The target is a putative transcriptional regulator from Microbacteriaceae, and the sequence shown may be just one domain of it.

Target sequence: MSVGPNGLAGQFGPLEFAILEALWAGGESSVGECAERLSGGQAYTTVKTVMERMTVKGLLLRRKESRAYRYSAARTRDEMNRDAAERSSRELLAGFGSVAVSSFVDAIDPSSPEFDDLVARLRAVAGRTEE

Starting minibinder, 71 residues: SNGSISEEEEEELKEEVEEAIEKYGKELVKEGFSLDEAKKTIKEGEFPLDEEEEKIYNKYFAIFWNELLAQ

Modelled complex:
């Protein structure tokens, strides 16, 4: 049940993504609490090191609450999915230009519930550029 | 900066240190961590302490760590 090669999971190391999933599902936590949520048997020290690096990279936020550290994901899953999709789209357009556009249009299922909204959004963009 | 830590606050921190060692300490023993290494690791991961709190932490960490080793 895997997603394609460009899914959100492909943007991170396996442990980084597992940590994000644990924080999205369970909410903010200490390092130890996060490690307990993980199913892969990762050592406490490994989880600590990765979470600290993720904080430096801006993927996690850390706050002090009394005598404890609390980690959270800096962005929601939906926000990160949107950011990743936007970045990938820009890369495809920069690399392939109009071919990328044609390929996306050809891949769209016209029977999908999103189709009419997509068409409306494209028309709105076209209307702005004709002025 | 409102003075020294109360007896109640010290007891709370003691209990928090004991719990952290109960939860994470066996793994560190298995990995061969010394007292100093384990103390630093858990403090850095779990406890943003000021100087007075750190003295209490160091005291109780050593006690509970040695109790864990004796098991």
């Amino acid at each position: 049940m895997s997603v394609g090669p460009n899914g959100l999971a492909g943007q991170f190391g396996p442990l980084e993504f597992a940590i994000l999933e644990a924080l999205w599902a369970g909410g903010e936590s200490s390092v130890g609490e996060c490690a307990e949520r993980l199913s892969g048997g990762q050592a406490y020290t490994t989880v600590k090191t990765v979470m600290e690096r993720m904080t430096v990279k801006g993927l996690l936020l850390r706050r002090k609450e009394s005598r404890a550290y609390r980690y959270s994901a800096a962005r929601t899953r939906d926000e990160m999915n949107r950011d990743a999709a936007e970045r990938s789209s820009r890369e495809l357009l920069a690399g392939f230009g109009s071919v990328a556009v044609s390929s996306f249009v050809d891949a769209i299922d016209p029977s999908s519930p999103e189709f009419d909204d997509l068409v409306a959004r494209l028309r709105a963009v076209a209307g702005r550029t004709e002025e | 900066s409102n003075g020294s830590i109360s007896e109640e606050e010290e007891e709370e921190l003691k209990e928090e240190v004991e719990e952290a060692i109960e939860k994470y300490g066996k793994e560190l023993v298995k990995e061969g961590f010394s007292l100093d290494e384990a103390k630093k690791t858990i403090k850095e991961g779990e406890f943003p302490l000021d100087e007075e709190e750190e003295k209490i932490y160091n005291k109780y960490f050593a006690i509970f760590w040695n109790e864990l080793l004796a098991q």

The target's site included helical residues G32, Y44, T45 and K48, strand residues K64, A68 and Y69, and loop residues S30, A43 and R67. All structures and outcomes were computed, not measured, with binding changes taken from how a structure prediction model rated each variant's interface.

Each step made substitutions in the binder and was compared with the reference, the best design up to that point.

## Step 1: L13K/E53Q

With L13K/E53Q, predicted affinity fell sharply. Binder L13 in helix 1 and E53 in helix 3 had both packed against target R67. The variant could not be placed reliably, but adding a positive charge and removing a negative one beside an arginine plausibly caused repulsion.

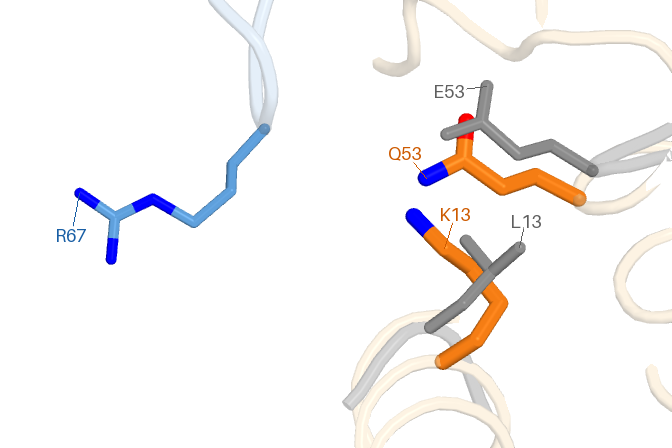
L13K/E53Q near target R67, with old side chains gray, new ones orange and target residues blue. Here and below, any dashes link polar atoms that lie close in one sampled model; the text follows the consensus of the predictions, so the two can differ.

## Step 2: E31K/P48A

E31K/P48A strengthened the modelled interaction and became the reference. In binder helix 1, E31 had only grazed target A43 and T45, whereas K31 hydrogen-bonded to T45. In the binder loop, A48 kept proline's packing on target K64 and Y69 and added a backbone hydrogen bond with R67, perhaps because alanine has the amide hydrogen that proline lacks. Binder E27 also gained a bond to the backbone of target T45.

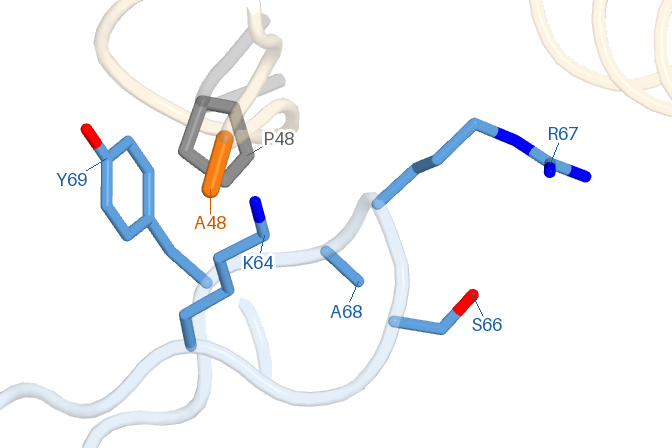
P48A beside target K64, R67 and Y69.

## Step 3: G45A/D50T

G45A/D50T left predicted affinity essentially unchanged, and the reference stood. At the binder's helix 2, A45 packed on target V31, Y44 and K48, which glycine had only brushed. Binder T41 lost its packing on target Y44, possibly offsetting this. Binder loop position 50 made no lasting contact in either form.

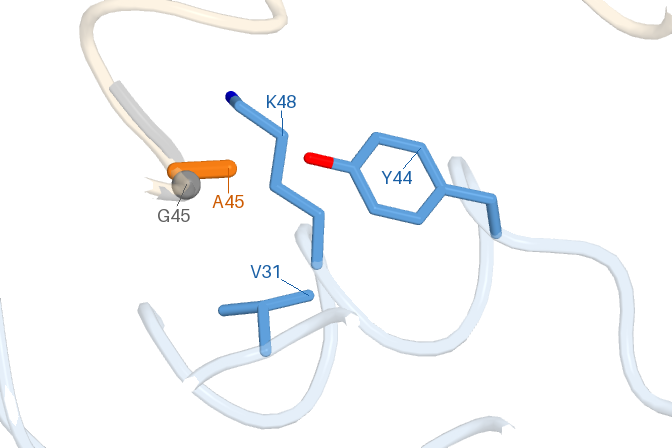
G45A among target V31, Y44 and K48.

## Step 4: F33I/A48V

F33I/A48V was computed to be strongly unfavorable. Binder loop residue F33 had rested on target T45, but isoleucine made no stable contact. V48 kept alanine's contacts and added target A68, yet binder E27 and E46 lost hydrogen bonds to the backbones of target T45 and Y69, respectively. The branched valine may have shifted the loop.

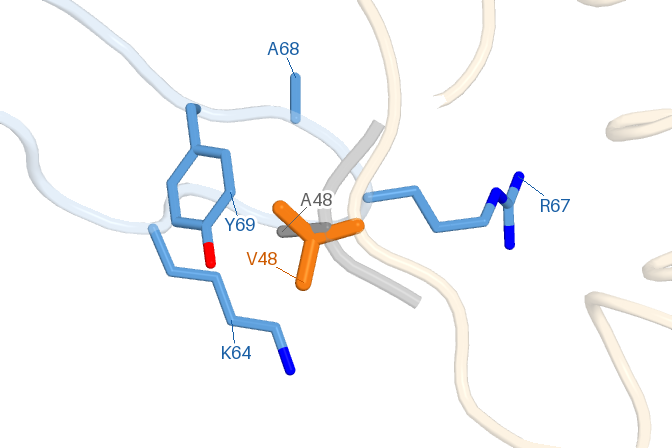
A48V beside target K64, R67, A68 and Y69.

## Step 5: E27V/F47Y

The modelled interaction became much weaker with E27V/F47Y. E27, in binder helix 1, had packed on target A43 and Y44 and hydrogen-bonded to the backbone of Y44 and T45. Valine, short and nonpolar, kept none of this, and binder K31 also let go of target T45. Binder loop position 47 stayed marginal, making E27V the likelier cause.

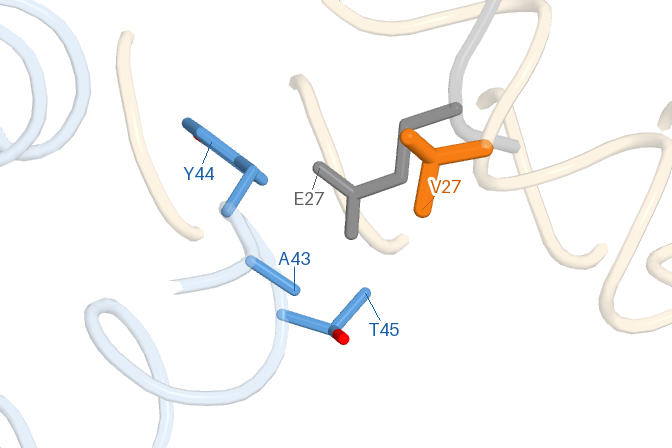
E27V near target A43, Y44 and T45.

## Step 6: T41Y/G45I

T41Y/G45I produced a large drop in predicted affinity. In binder helix 2, T41 had packed on target Y44 and K48, with G45 close to both. No dependable pose emerged, so crowding by the two larger side chains is only an inference.

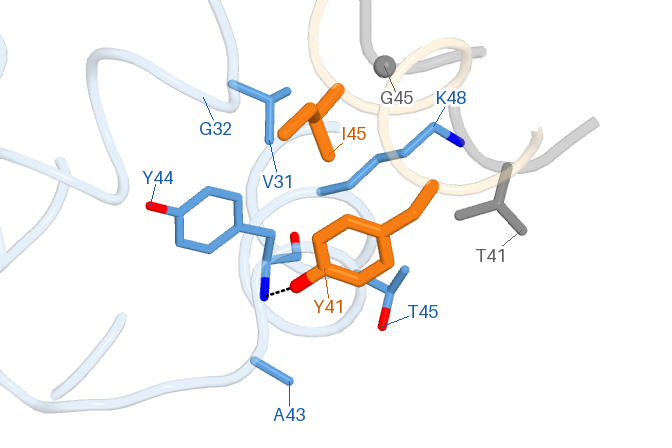
T41Y/G45I near target V31, Y44 and K48.

## Step 7: G45D/F47I

For G45D/F47I, predicted affinity fell steeply. Binder G45 had lain near target V31 and Y44, and F47 had skimmed R67 and Y69. The new arrangement was uncertain. Aspartate may have been costly to bury, or isoleucine may have altered the binder's loop.

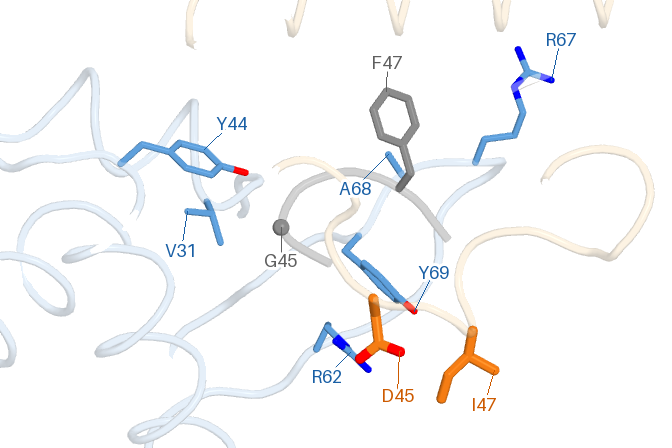
G45D/F47I laid onto the earlier design's pose, near target V31, Y44, R67 and Y69.

## Step 8: Y24N/A48R

Y24N/A48R greatly weakened the modelled interaction. Y24, in binder helix 1, had packed on target G32 and Y44 and hydrogen-bonded to E36, a reach asparagine lacks. Binder R48 brought a positive charge near target K64 and R67. Either could have hurt, but the model gave no trustworthy complex to inspect.

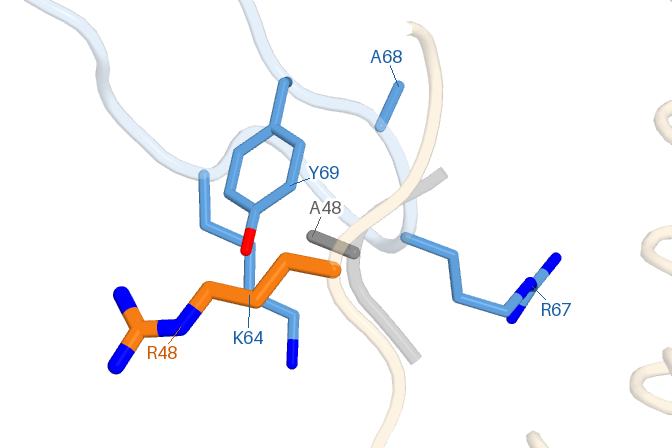
A48R near target K64, R67 and Y69.

## Step 9: A48L/L49I

The pair A48L/L49I was computed to be highly unfavorable. Binder A48 had formed a backbone bond with target R67, and L49 had packed on that arginine. The variant's placement was unreliable, though extra bulk and altered branching may have disturbed the loop's fit.

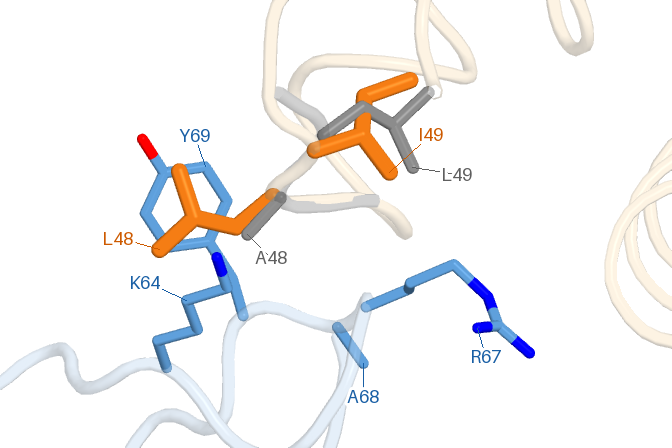
A48L/L49I near target K64, R67, A68 and Y69.

## Step 10: K31F/G45S

Predicted affinity dropped substantially with K31F/G45S. Binder F31 packed on target A43 but could not keep lysine's hydrogen bond to T45. Binder S45 packed on target V31, Y44 and K48 and hydrogen-bonded to Y44. Given these added contacts, the size of the loss was not readily explained.

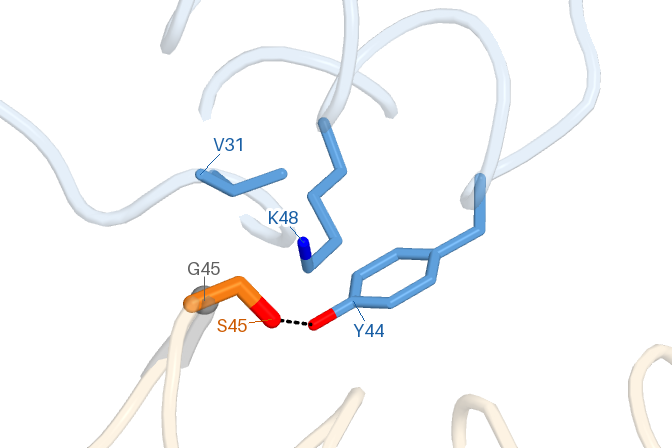
G45S among target V31, Y44 and K48.

## Step 11: E16Y/A48W

E16Y/A48W made the modelled interaction far weaker. E16, in binder helix 1, had formed a salt bridge with target R67, while tyrosine found no lasting partner. W48 retained alanine's contacts. Binder E53 gained a salt bridge to target R67 and binder G45 a backbone bond with target V31, but these apparently did not compensate for the lost E16 pairing or the added bulk.

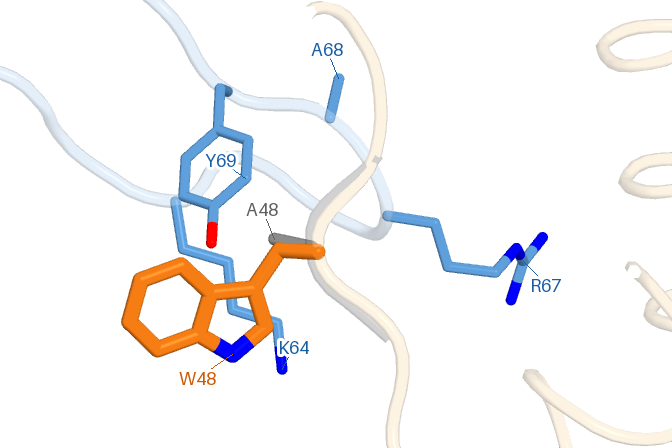
A48W beside target K64, R67 and Y69.

## Step 12: E27Y/L49Y

A large fall in predicted affinity followed E27Y/L49Y. Binder Y27 packed on target A43 but lost glutamate's bonds to the backbone of Y44 and T45. Binder Y24 and K31 also lost their bonds to target E36 and T45, respectively. Binder Y49 still lay against target R67, so position 27 was the more probable source.

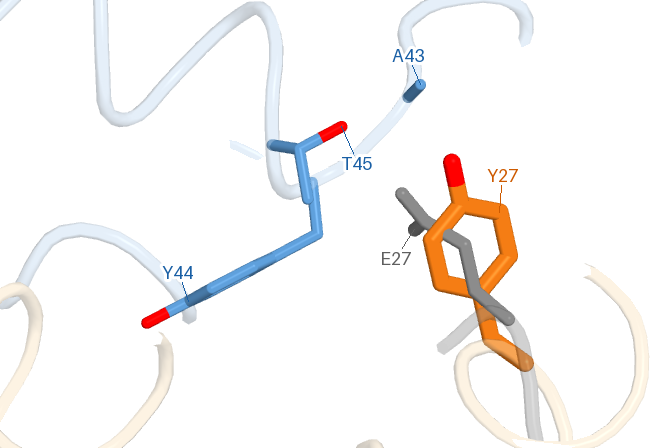
E27Y near target A43, Y44 and T45.

## Step 13: E12P/F33R

E12P/F33R was computed to be unfavorable, though not drastically. Proline removed binder E12's salt bridge with target R67 and may have strained helix 1. Binder R33 only grazed target T45, where phenylalanine had packed, and binder E46 lost its backbone bond with target Y69.

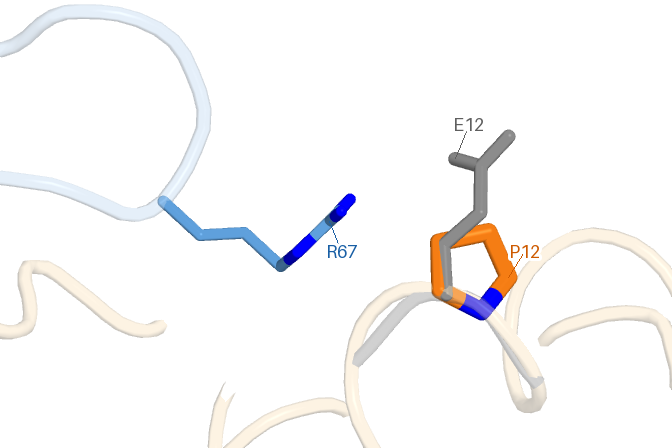
E12P near target R67.

## Step 14: E27D/E46D

With E27D/E46D, the modelled interaction weakened greatly. In binder helix 2, D46 kept glutamate's hydrogen bonds to target S30, Y44 and the backbones of G32 and Y69. Binder D27, however, scarcely reached target A43 and Y44 and lost its bonds to the target backbone. This suggested that position 27 needed length as well as charge.

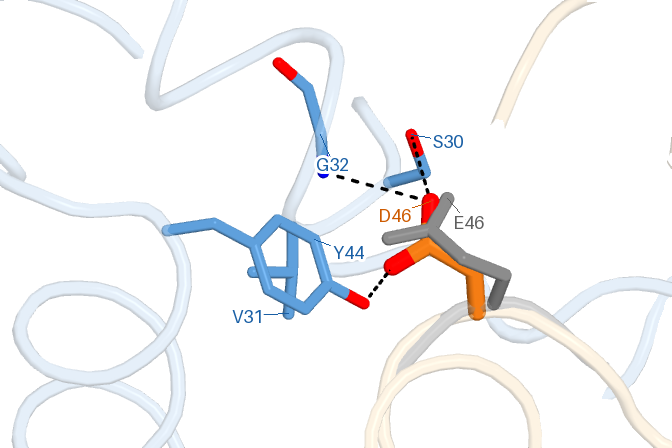
E46D among target S30, V31, G32 and Y44.

## Step 15: K31E/E53M

Predicted affinity held about level with K31E/E53M, so the reference was retained. Restoring binder E31 removed the bonds from positions 31 and 27 to target T45, while binder M53 packed on target R67 as glutamate had. This hinted that P48A mattered more than E31K in step 2, although methionine could have masked a loss.

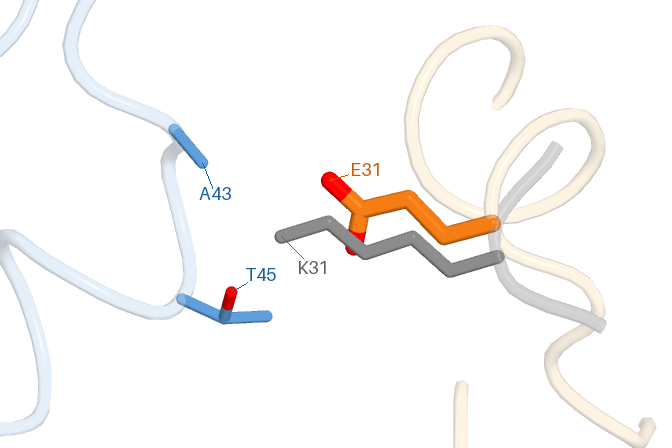
K31E near target A43 and T45.

## Step 16: L28A/E46V

L28A/E46V sharply lowered predicted affinity. L28, in binder helix 1, had only brushed target T45, but binder E46 had made side-chain hydrogen bonds to target S30, G32 and Y44 that valine cannot form. Their loss was a likely cause, though the variant's pose was too uncertain to confirm it.

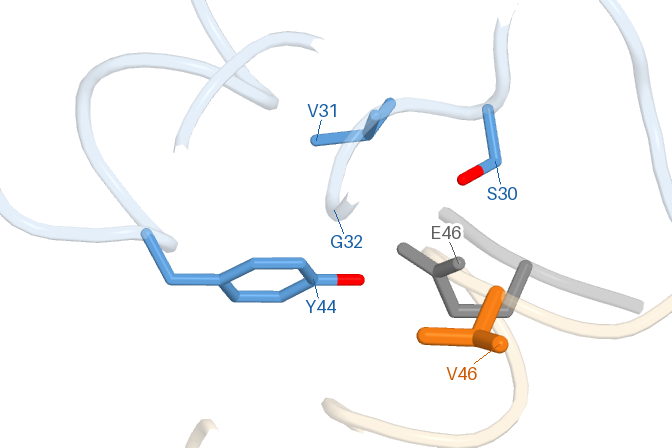
E46V near target S30, G32 and Y44.

## Step 17: L13I/E22R

With L13I/E22R, predicted affinity rose, and the variant became the reference. In binder helix 1, I13 packed on target R67 as leucine had, and position 22 had no persistent target contact before or after. The contacts did not explain the gain.

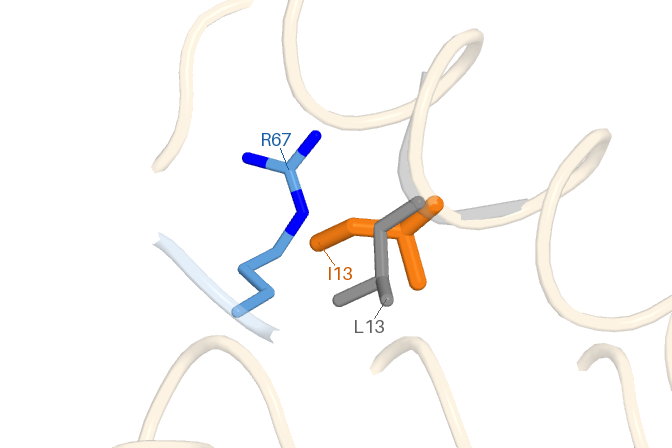
L13I beside target R67.

## The resulting design

The best design overall carried L13I/E22R/E31K/P48A. It had higher predicted affinity than the start and a confidently modelled interface.

Final sequence: SNGSISEEEEEEIKEEVEEAIRKYGKELVKKGFSLDEAKKTIKEGEFALDEEEEKIYNKYFAIFWNELLAQ

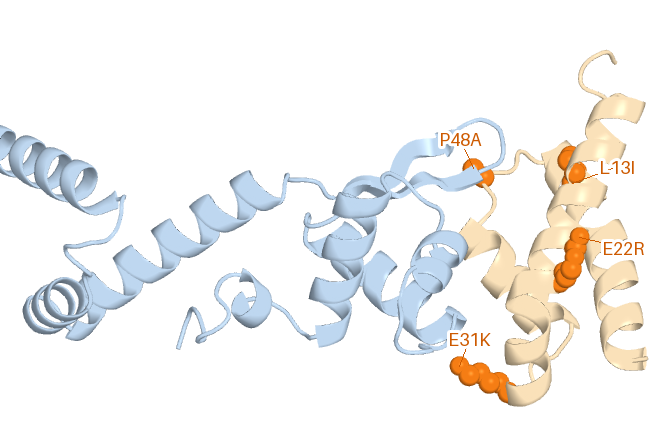
The final complex, with the target pale blue, the binder pale orange and side chains that differ from the start as orange spheres.

Because substitutions came in pairs, preferences at single positions remained inferences. Around target Y44, the predictions favored two acidic binder anchors: a full-length glutamate at 27, bonding to the target backbone, and a carboxylate at 46, reaching target S30, G32 and Y44. Aromatic Y24 and compact T41 supplied the binder's packing there, while its K23 and E44 paired with target E36 and K48, respectively.

Around target R67, they favored binder glutamates at 12 and 16 and aliphatic side chains at 13 and 49. Binder position 48 did best as alanine, small and able to bond through its backbone, and position 45 tolerated glycine or alanine.

The predictions argued against shortening or replacing binder E27, making position 46 nonpolar, going larger than alanine at 45, putting bulky residues at 48, and bringing positive charge toward target R67.